Point mutations in a minibinder against 50S ribosomal protein L30

The starting design is a 64-residue, three-helix minibinder modelled against 50S ribosomal protein L30, a component of the large ribosomal subunit. All structures and binding outcomes here are computed predictions, and none comes from an experiment.

Target sequence: MAEKNSGFFAVIRVRGPVNVNRETEHTMKMLRLDRTNHCVIVPSNPTMKGMLHRAEECITWGEVDQATLEKMIAKRGRVDGKKAPEVAKLMLSGKKPVDGTKVFRLTPPSKGYRPTRRFYPKGALGYRGDKINNLIRRMI

Starting binder: GLSERELRKLLLRKMLRYYKRKFKKYPGSKEDDKISRDYNRVVRYFMKKLGYEEVYRIADEVFQ

Structure prediction before any mutation:
Amino acid sequence: MAEKNSGFFAVIRVRGPVNVNRETEHTMKMLRLDRTNHCVIVPSNPTMKGMLHRAEECITWGEVDQATLEKMIAKRGRVDGKKAPEVAKLMLSGKKPVDGTKVFRLTPPSKGYRPTRRFYPKGALGYRGDKINNLIRRMI
Amino acid sequence: GLSERELRKLLLRKMLRYYKRKFKKYPGSKEDDKISRDYNRVVRYFMKKLGYEEVYRIADEVFQ
Repeated sequence: MAEKNSGFFAVIRVRGPVNVNRETEHTMKMLRLDRTNHCVIVPSNPTMKGMLHRAEECITWGEVDQATLEKMIAKRGRVDGKKAPEVAKLMLSGKKPVDGTKVFRLTPPSKGYRPTRRFYPKGALGYRGDKINNLIRRMI
Repeated sequence: GLSERELRKLLLRKMLRYYKRKFKKYPGSKEDDKISRDYNRVVRYFMKKLGYEEVYRIADEVFQ
């Protein structure tokens, strides 16, 4: 059965800023992805898809689900873990929770990234669909 | 006969199987970097022709 899709992407920065061209680094700043392993939640609209593709050589992304977002908020967010489900619902509905975390500082993934210059599935980069949730769980 | 779209899907699968075999070797080597750039170019081409989701689906299937 298909998992429910949130209409939101989780976007993770895979490659750091060294030797990244200015236009791509500008895109990273707009996404608030200043450092490797930082993660943001963005809407999955056509404009955002275009932005992510322009920066695809530095990031990976996919459709985040409620359960994964709850765990990420509980472990890496600025909110009480008991409130993480409520905050996750607000974020995935497009509402902005008061004092909500805008950038999640994740750890490097357990067992490491696949090659960081190659697209998913045999590399770390680019769109990975619902597999973004598995990656997040290896990073919290 | 097969539609142009179906022929493109068949070609993509064949090319991905080729890369599946090539990726067994030394990760991080200069040879691997070149193969990765070539693979990325192929994937981008098919994303333009078939769309992301279809390419993702086919790649996931082939690389299982």

The binder sits mainly on target loop residues Arg117 to Lys122 and Tyr127 to Gly129. Its second helix runs past target Arg118 and Phe119 and reaches the acidic pair Glu56 and Glu57. Its third helix covers target Tyr120, Pro121 and Tyr127, extending to His53 and Lys131, while the first contributes binder Phe23. Each mutation below is made in the binder, on the best design so far, which I call the parent.

Mutant 1. F23Y adds a hydroxyl to the helix 1 ring that rests against target Arg118 and Lys122. The mutant is predicted to bind more weakly than the parent. Tyr23 keeps both contacts, and binder Tyr39 and Tyr52 even gain hydrogen bonds to the target, so the contacts do not explain the loss.

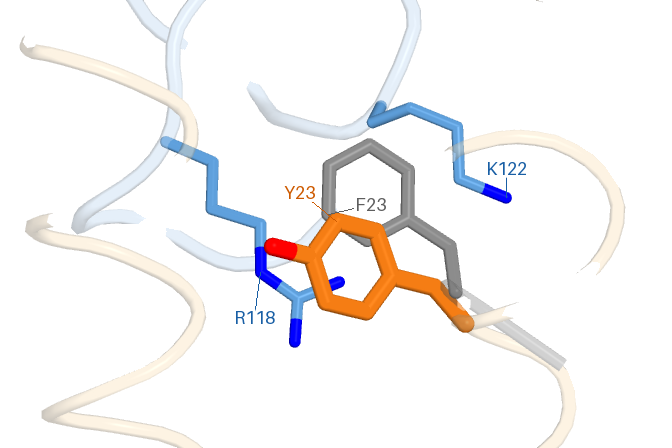
F23Y, with the old side chain in gray, the new one in orange, and target Arg118 and Lys122 in blue. Each close-up shows one of several predicted models, with close polar atoms joined by dashes; the text counts only contacts that most of the models share.

Mutant 2. F23M replaces the same ring, lying on target Arg118 and Lys122, with a flexible nonpolar chain. Predicted affinity is about the same, and Phe23 stays. Met23 touches the same pair. Several contacts disappear elsewhere, including the salt bridge from binder Asp32 to target Arg118, but binder Pro27 and the backbone of Lys24 now engage that arginine, which may compensate.

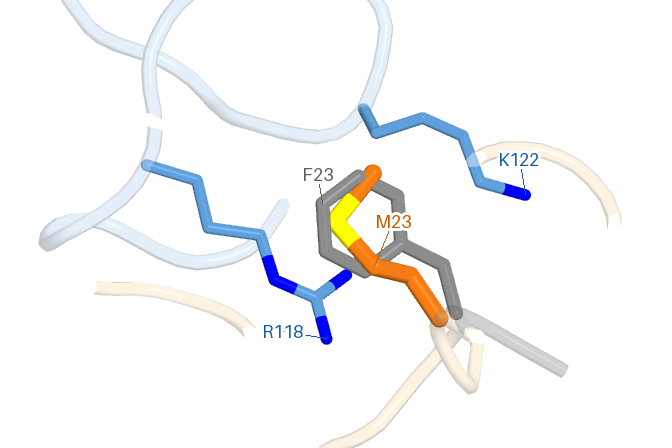
F23M beside target Arg118 and Lys122.

Mutant 3. R44Y changes a helix 2 arginine that forms salt bridges with target Glu56 and Glu57 and leans on Phe119. Computed binding goes down sharply. The mutant cannot be placed on the target with confidence, so its contacts are unknown. A likely cause is that a neutral, rigid ring cannot replace a long cation next to two carboxylates.

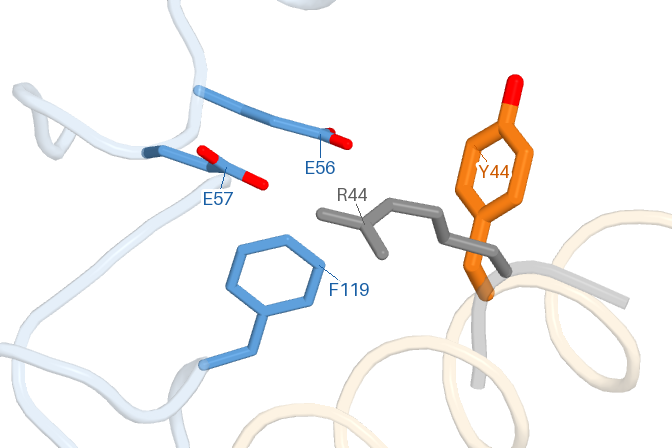
R44Y with target Glu56, Glu57 and Phe119.

Mutant 4. Y52A removes a helix 3 ring that hydrogen-bonds to target His53 and lies against His53, Trp61 and Tyr127. The predicted effect is negative. Ala52 reaches only Tyr127, and binder Tyr56 loses its hydrogen bond to the backbone of target Arg128. A methyl group probably covers too little of this aromatic patch.

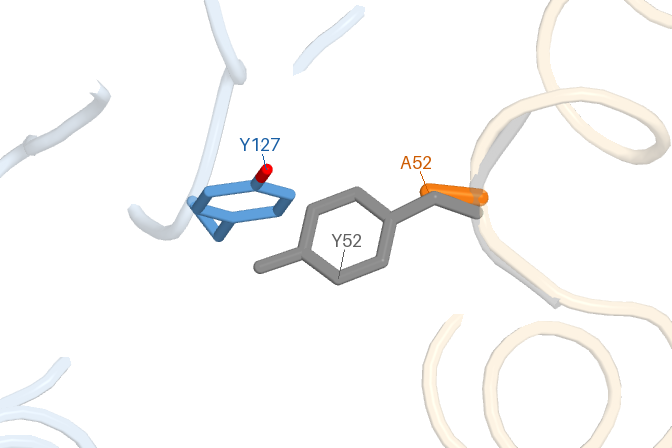
Y52A near target Tyr127, with the old binder laid onto the new pose.

Mutant 5. D60E adds one methylene to a helix 3 aspartate whose only contact is a salt bridge with target Lys131. Predicted affinity increases, and this mutant becomes the parent. Glu60 keeps the salt bridge, and it also hydrogen-bonds to target Tyr120 and rests against it. The extra reach seems to let the side chain meet the surface of the loop.

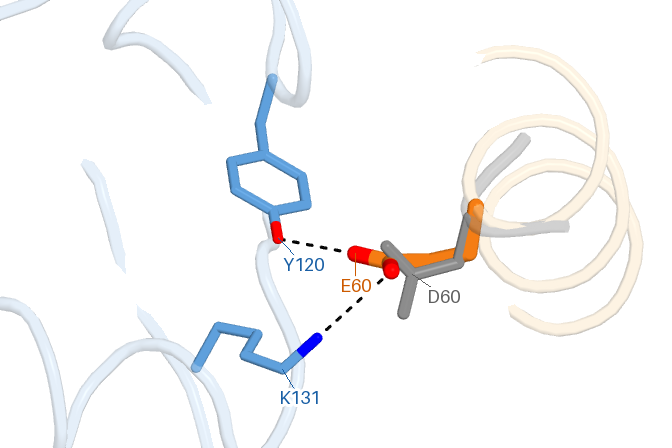
D60E with target Tyr120 and Lys131.

Mutant 6. E60L puts a hydrocarbon in place of the new glutamate, which engages target Tyr120 and Lys131. Computed binding is essentially unchanged, so the parent keeps Glu60. Leu60 gives up both polar interactions and settles against target Pro121. This suggests that charge is optional here, and that contact with the loop, by either route, may be what aspartate lacks.

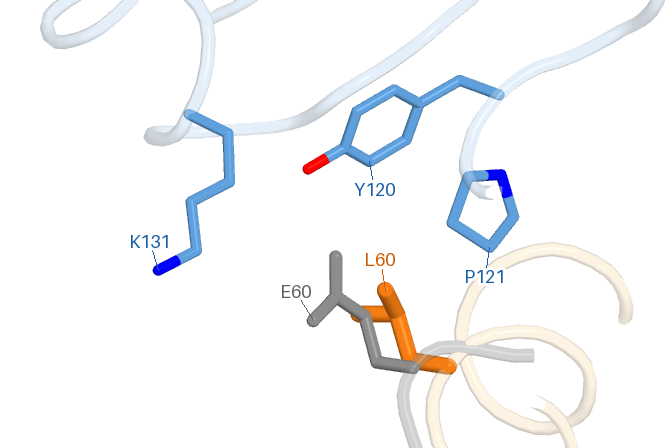
E60L with target Tyr120, Pro121 and Lys131.

Mutant 7. M47K introduces a positive charge on helix 2, where methionine only grazes target Glu56 and Phe119. The mutant outperforms the parent in silico and replaces it, so Lys47 and Glu60 both go forward. Lys47 forms a salt bridge with Glu56. The gain plausibly comes from giving a nearly idle position a definite partner on the target.

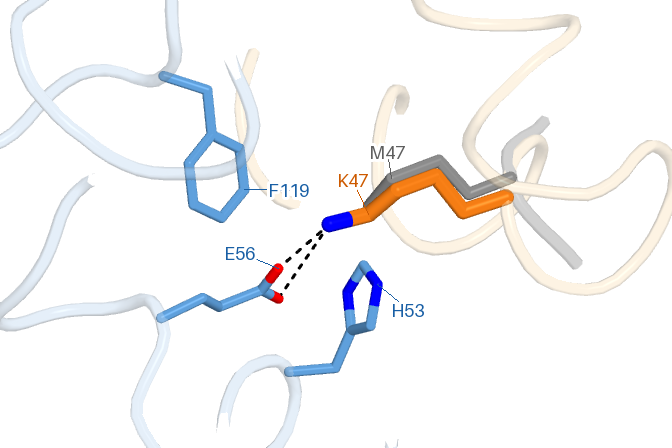
M47K with target His53, Glu56 and Phe119.

Mutant 8. N40K alters a helix 2 asparagine that hydrogen-bonds to the backbone of target Arg117 and Phe119 and also packs against Phe119. Predicted affinity decreases greatly. Lys40 gains a salt bridge to target Glu57 and keeps the bond to Arg117, but the bond to Phe119 is gone, and binder Tyr39 comes off target Arg118. A short amide can both donate and accept hydrogen bonds, which probably suits this stretch of backbone better than a long amine that only donates.

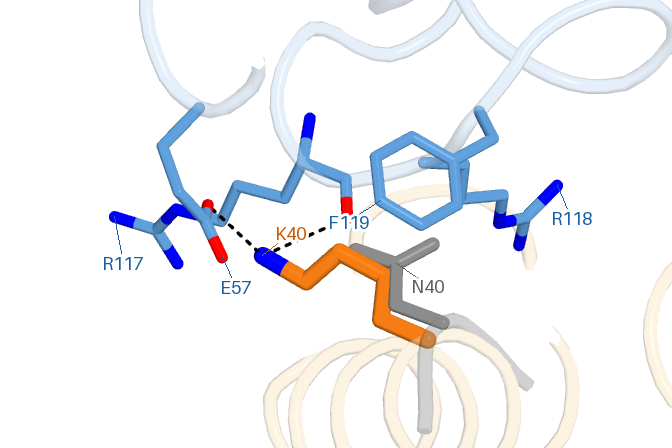
N40K among target Glu57, Arg117, Arg118 and Phe119.

Mutant 9. D32L exchanges the helix 2 aspartate that pairs with target Arg118 for a nonpolar residue of similar shape. This mutant is predicted to bind much more weakly. Leu32 hardly reaches the arginine, so the lost charge pairing is the likely cause. F23M loses the same bridge at no clear cost, but there Arg118 picks up other partners, which it does not do here.

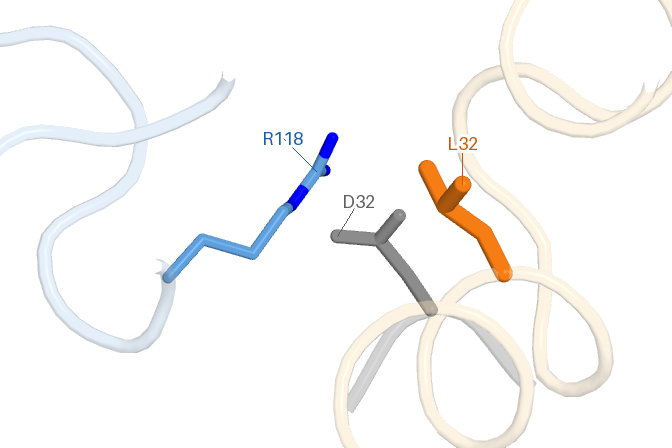
D32L next to target Arg118.

Mutant 10. N40F puts an aromatic ring where the asparagine holds the backbone of target Arg117 and Phe119. The predicted effect is strongly negative. Phe40 touches target Glu57, Arg117, Phe119 and Leu125, but makes neither backbone hydrogen bond. Binder Ser36 also lets go of target Arg118, and binder Arg44 of Phe119. Broader packing and a new salt bridge from binder Asp32 to Arg117 apparently cannot repay those losses.

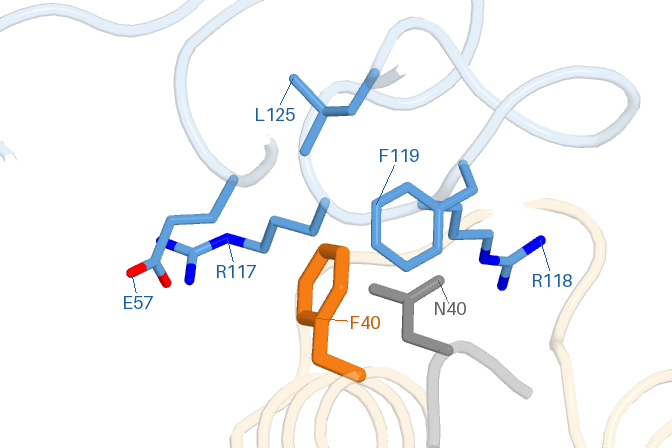
N40F with target Glu57, Arg117, Arg118, Phe119 and Leu125.

Mutant 11. Y56W enlarges a helix 3 ring that nestles among target Tyr120, Tyr127, Arg128 and Gly129 and hydrogen-bonds to the Arg128 backbone. Mutant and parent perform about equally in silico, and Tyr56 is retained. Trp56 reproduces all of those interactions. Both residues offer a flat aromatic face and a hydrogen-bond donor, which is probably why either fits.

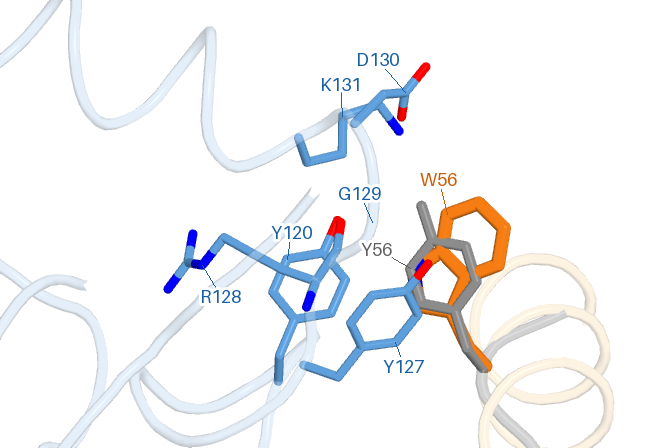
Y56W against target Tyr120 and the stretch from Tyr127 to Lys131.

Mutant 12. Y56D substitutes a short acid for that tyrosine, which spans target Tyr120 and Tyr127 to Gly129. There is a large decrease in predicted affinity. Asp56 only brushes target Tyr120 and Pro121, and binder Glu60 loses its hold on Tyr120 and Lys131. The ring may therefore both fill its own site and help position Glu60, one helical turn away.

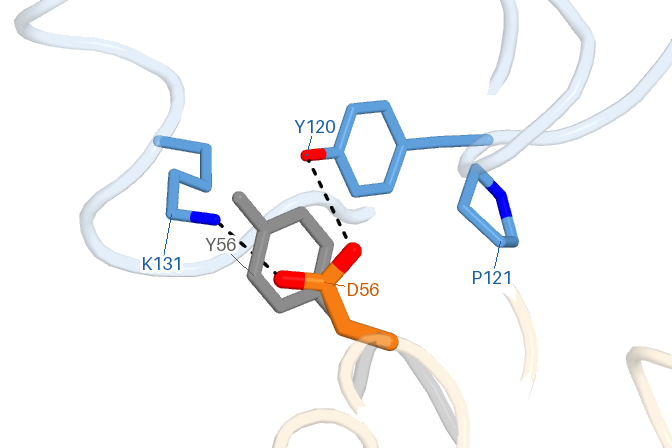
Y56D with target Tyr120, Pro121 and Lys131, the old binder superimposed on the new pose.

Mutant 13. N40Y places a ring with a hydroxyl at the position that bonds to the backbone of target Arg117 and Phe119. It underperforms the parent in silico by a wide margin. Tyr40 lies against target Glu57 and Phe119 without either hydrogen bond. Some contacts appear elsewhere, including a salt bridge from binder Glu53 to target Lys49, while binder Ala59 leaves target Pro121. All three replacements for Asn40 are larger and lose the bond to the Phe119 backbone, which points to a need for compact polar geometry.

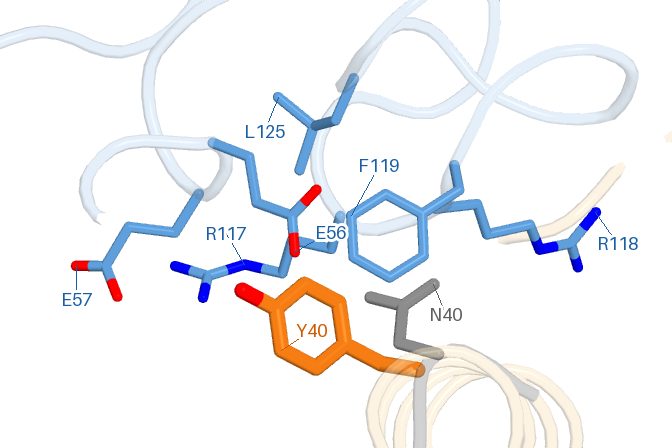
N40Y with target Glu56, Glu57, Arg117 to Phe119, and Leu125.

Mutant 14. Y39L swaps the helix 2 tyrosine lying on target Arg118 and Phe119 for a smaller, branched side chain. Computed binding goes down steeply. No reliable pose emerges, so any explanation is tentative. Aromatic rings pack well against arginine and against other rings, and leucine may be a poor substitute for that flat surface.

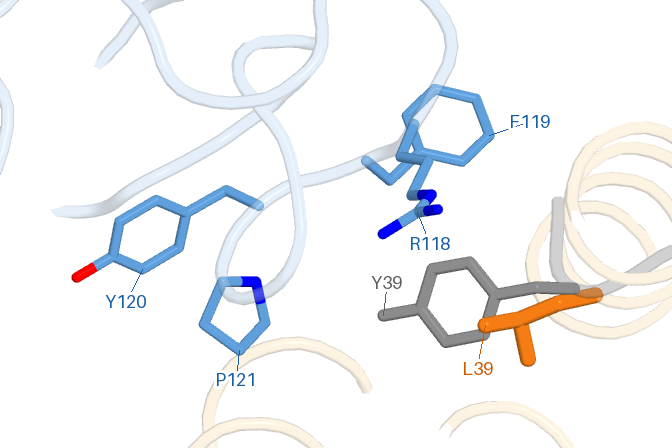
Y39L beside target Arg118, Phe119, Tyr120 and Pro121.

Mutant 15. Y56G removes the side chain that contacts target Tyr120, Tyr127, Arg128 and Gly129. The design is predicted to bind far more weakly. Gly56 has no persistent contact with the target. Glycine can also destabilize a helix, but given the aspartate and tryptophan results, the missing ring is the simplest explanation.

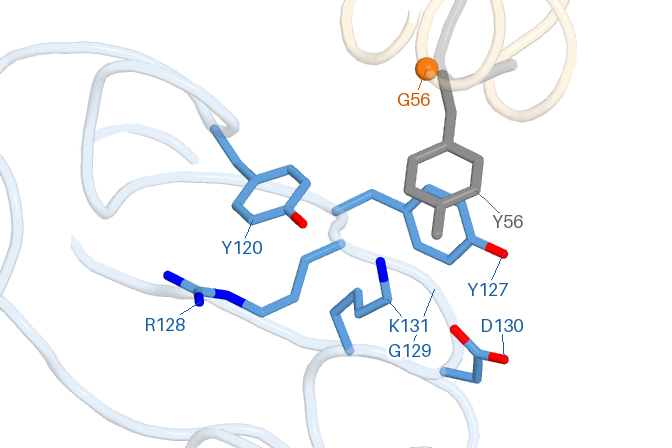
Y56G with target Tyr120 and Tyr127 through Lys131.

Mutant 16. F23Q brings a polar amide to the helix 1 position that touches target Arg118 and Lys122. Predicted affinity decreases. Gln23 keeps only Lys122, and binder Glu60 no longer packs against target Tyr120, although binder Tyr39 gains hydrogen bonds to the target backbone. With methionine tolerated and both tyrosine and glutamine disfavored, the position seems to prefer a nonpolar side chain, perhaps to lie along the hydrocarbon stems of the two basic residues.

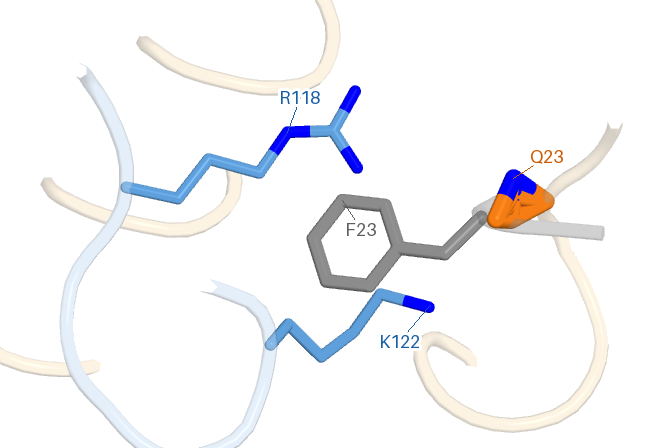
F23Q near target Arg118 and Lys122.

Mutant 17. S36D places a negative charge on helix 2, where serine touches target Arg118 and hydrogen-bonds to it. The predicted effect is neutral, and Ser36 remains in the parent. Asp36 stays against the arginine and forms a salt bridge in place of the hydrogen bond. Since binder Asp32 already pairs with Arg118, a second carboxylate may have little to add.

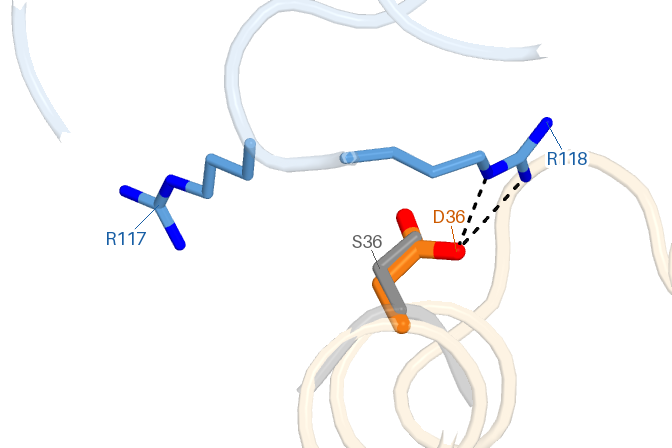
S36D with target Arg117 and Arg118.

Mutant 18. K47Y trades the lysine paired with target Glu56 for an aromatic residue. Computed binding holds roughly level, so Lys47 stays. Tyr47 loses the salt bridge and rests on target Phe119. Other contacts shift both ways: binder Tyr39 gains hydrogen bonds to the target backbone, for example, while binder Tyr56 loses its own. Position 47 appears able to contribute through either charge pairing or ring packing.

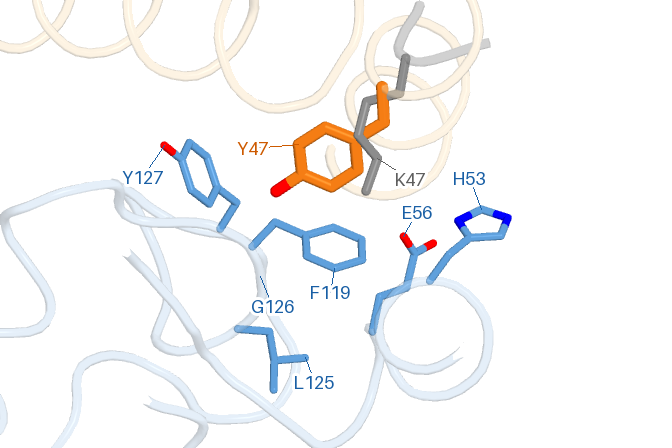
K47Y with target His53, Glu56, Phe119 and Leu125 to Tyr127.

The best design overall is mutant 7, which carries D60E and M47K. It is predicted to bind much more tightly than the starting design, and its interface is modelled with confidence.

Final binder: GLSERELRKLLLRKMLRYYKRKFKKYPGSKEDDKISRDYNRVVRYFKKKLGYEEVYRIAEEVFQ

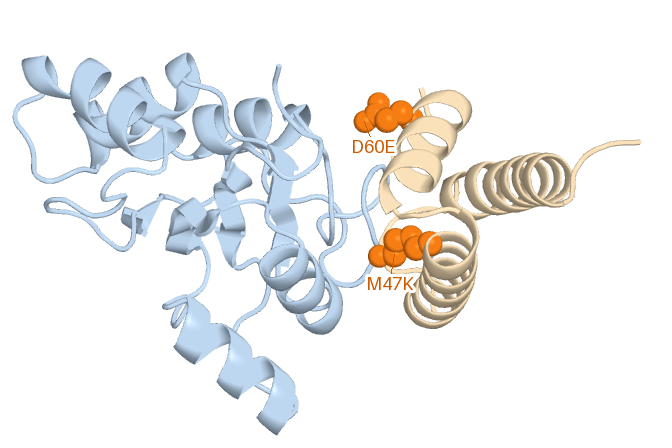
The whole final complex, with the target in pale blue, the binder in pale orange and the side chains that differ from the start as orange spheres.

So what does this target want? The predictions favor a binder that holds the loop around target Arg118 and Phe119 closely with helix 2. That means a small amide at binder position 40 for the loop backbone, an aromatic ring at 39, an acid at 32 facing target Arg118, and arginine at 44 facing target Glu56. On helix 3, they favor tyrosine or tryptophan at 56, against target Tyr120 and Tyr127, and a large side chain such as tyrosine at 52. Binder Val43, Ala59 and Phe63 add nonpolar contacts, but their importance is untested.

There is more freedom elsewhere in the binder. Position 23 does comparably in the models with phenylalanine or methionine, 36 with serine or aspartate, 47 with lysine or tyrosine, and 60 with glutamate or leucine. Both predicted gains come from positions, 47 and 60, that start with little contact and acquire more.

The predictions argue against putting polar groups at binder position 23, shrinking the rings at 39, 52 or 56, and neutralizing 32 or 44. They also disfavor long or bulky residues at 40, even ones that touch more of the target, probably because that extra contact comes at the expense of hydrogen bonding to the target backbone.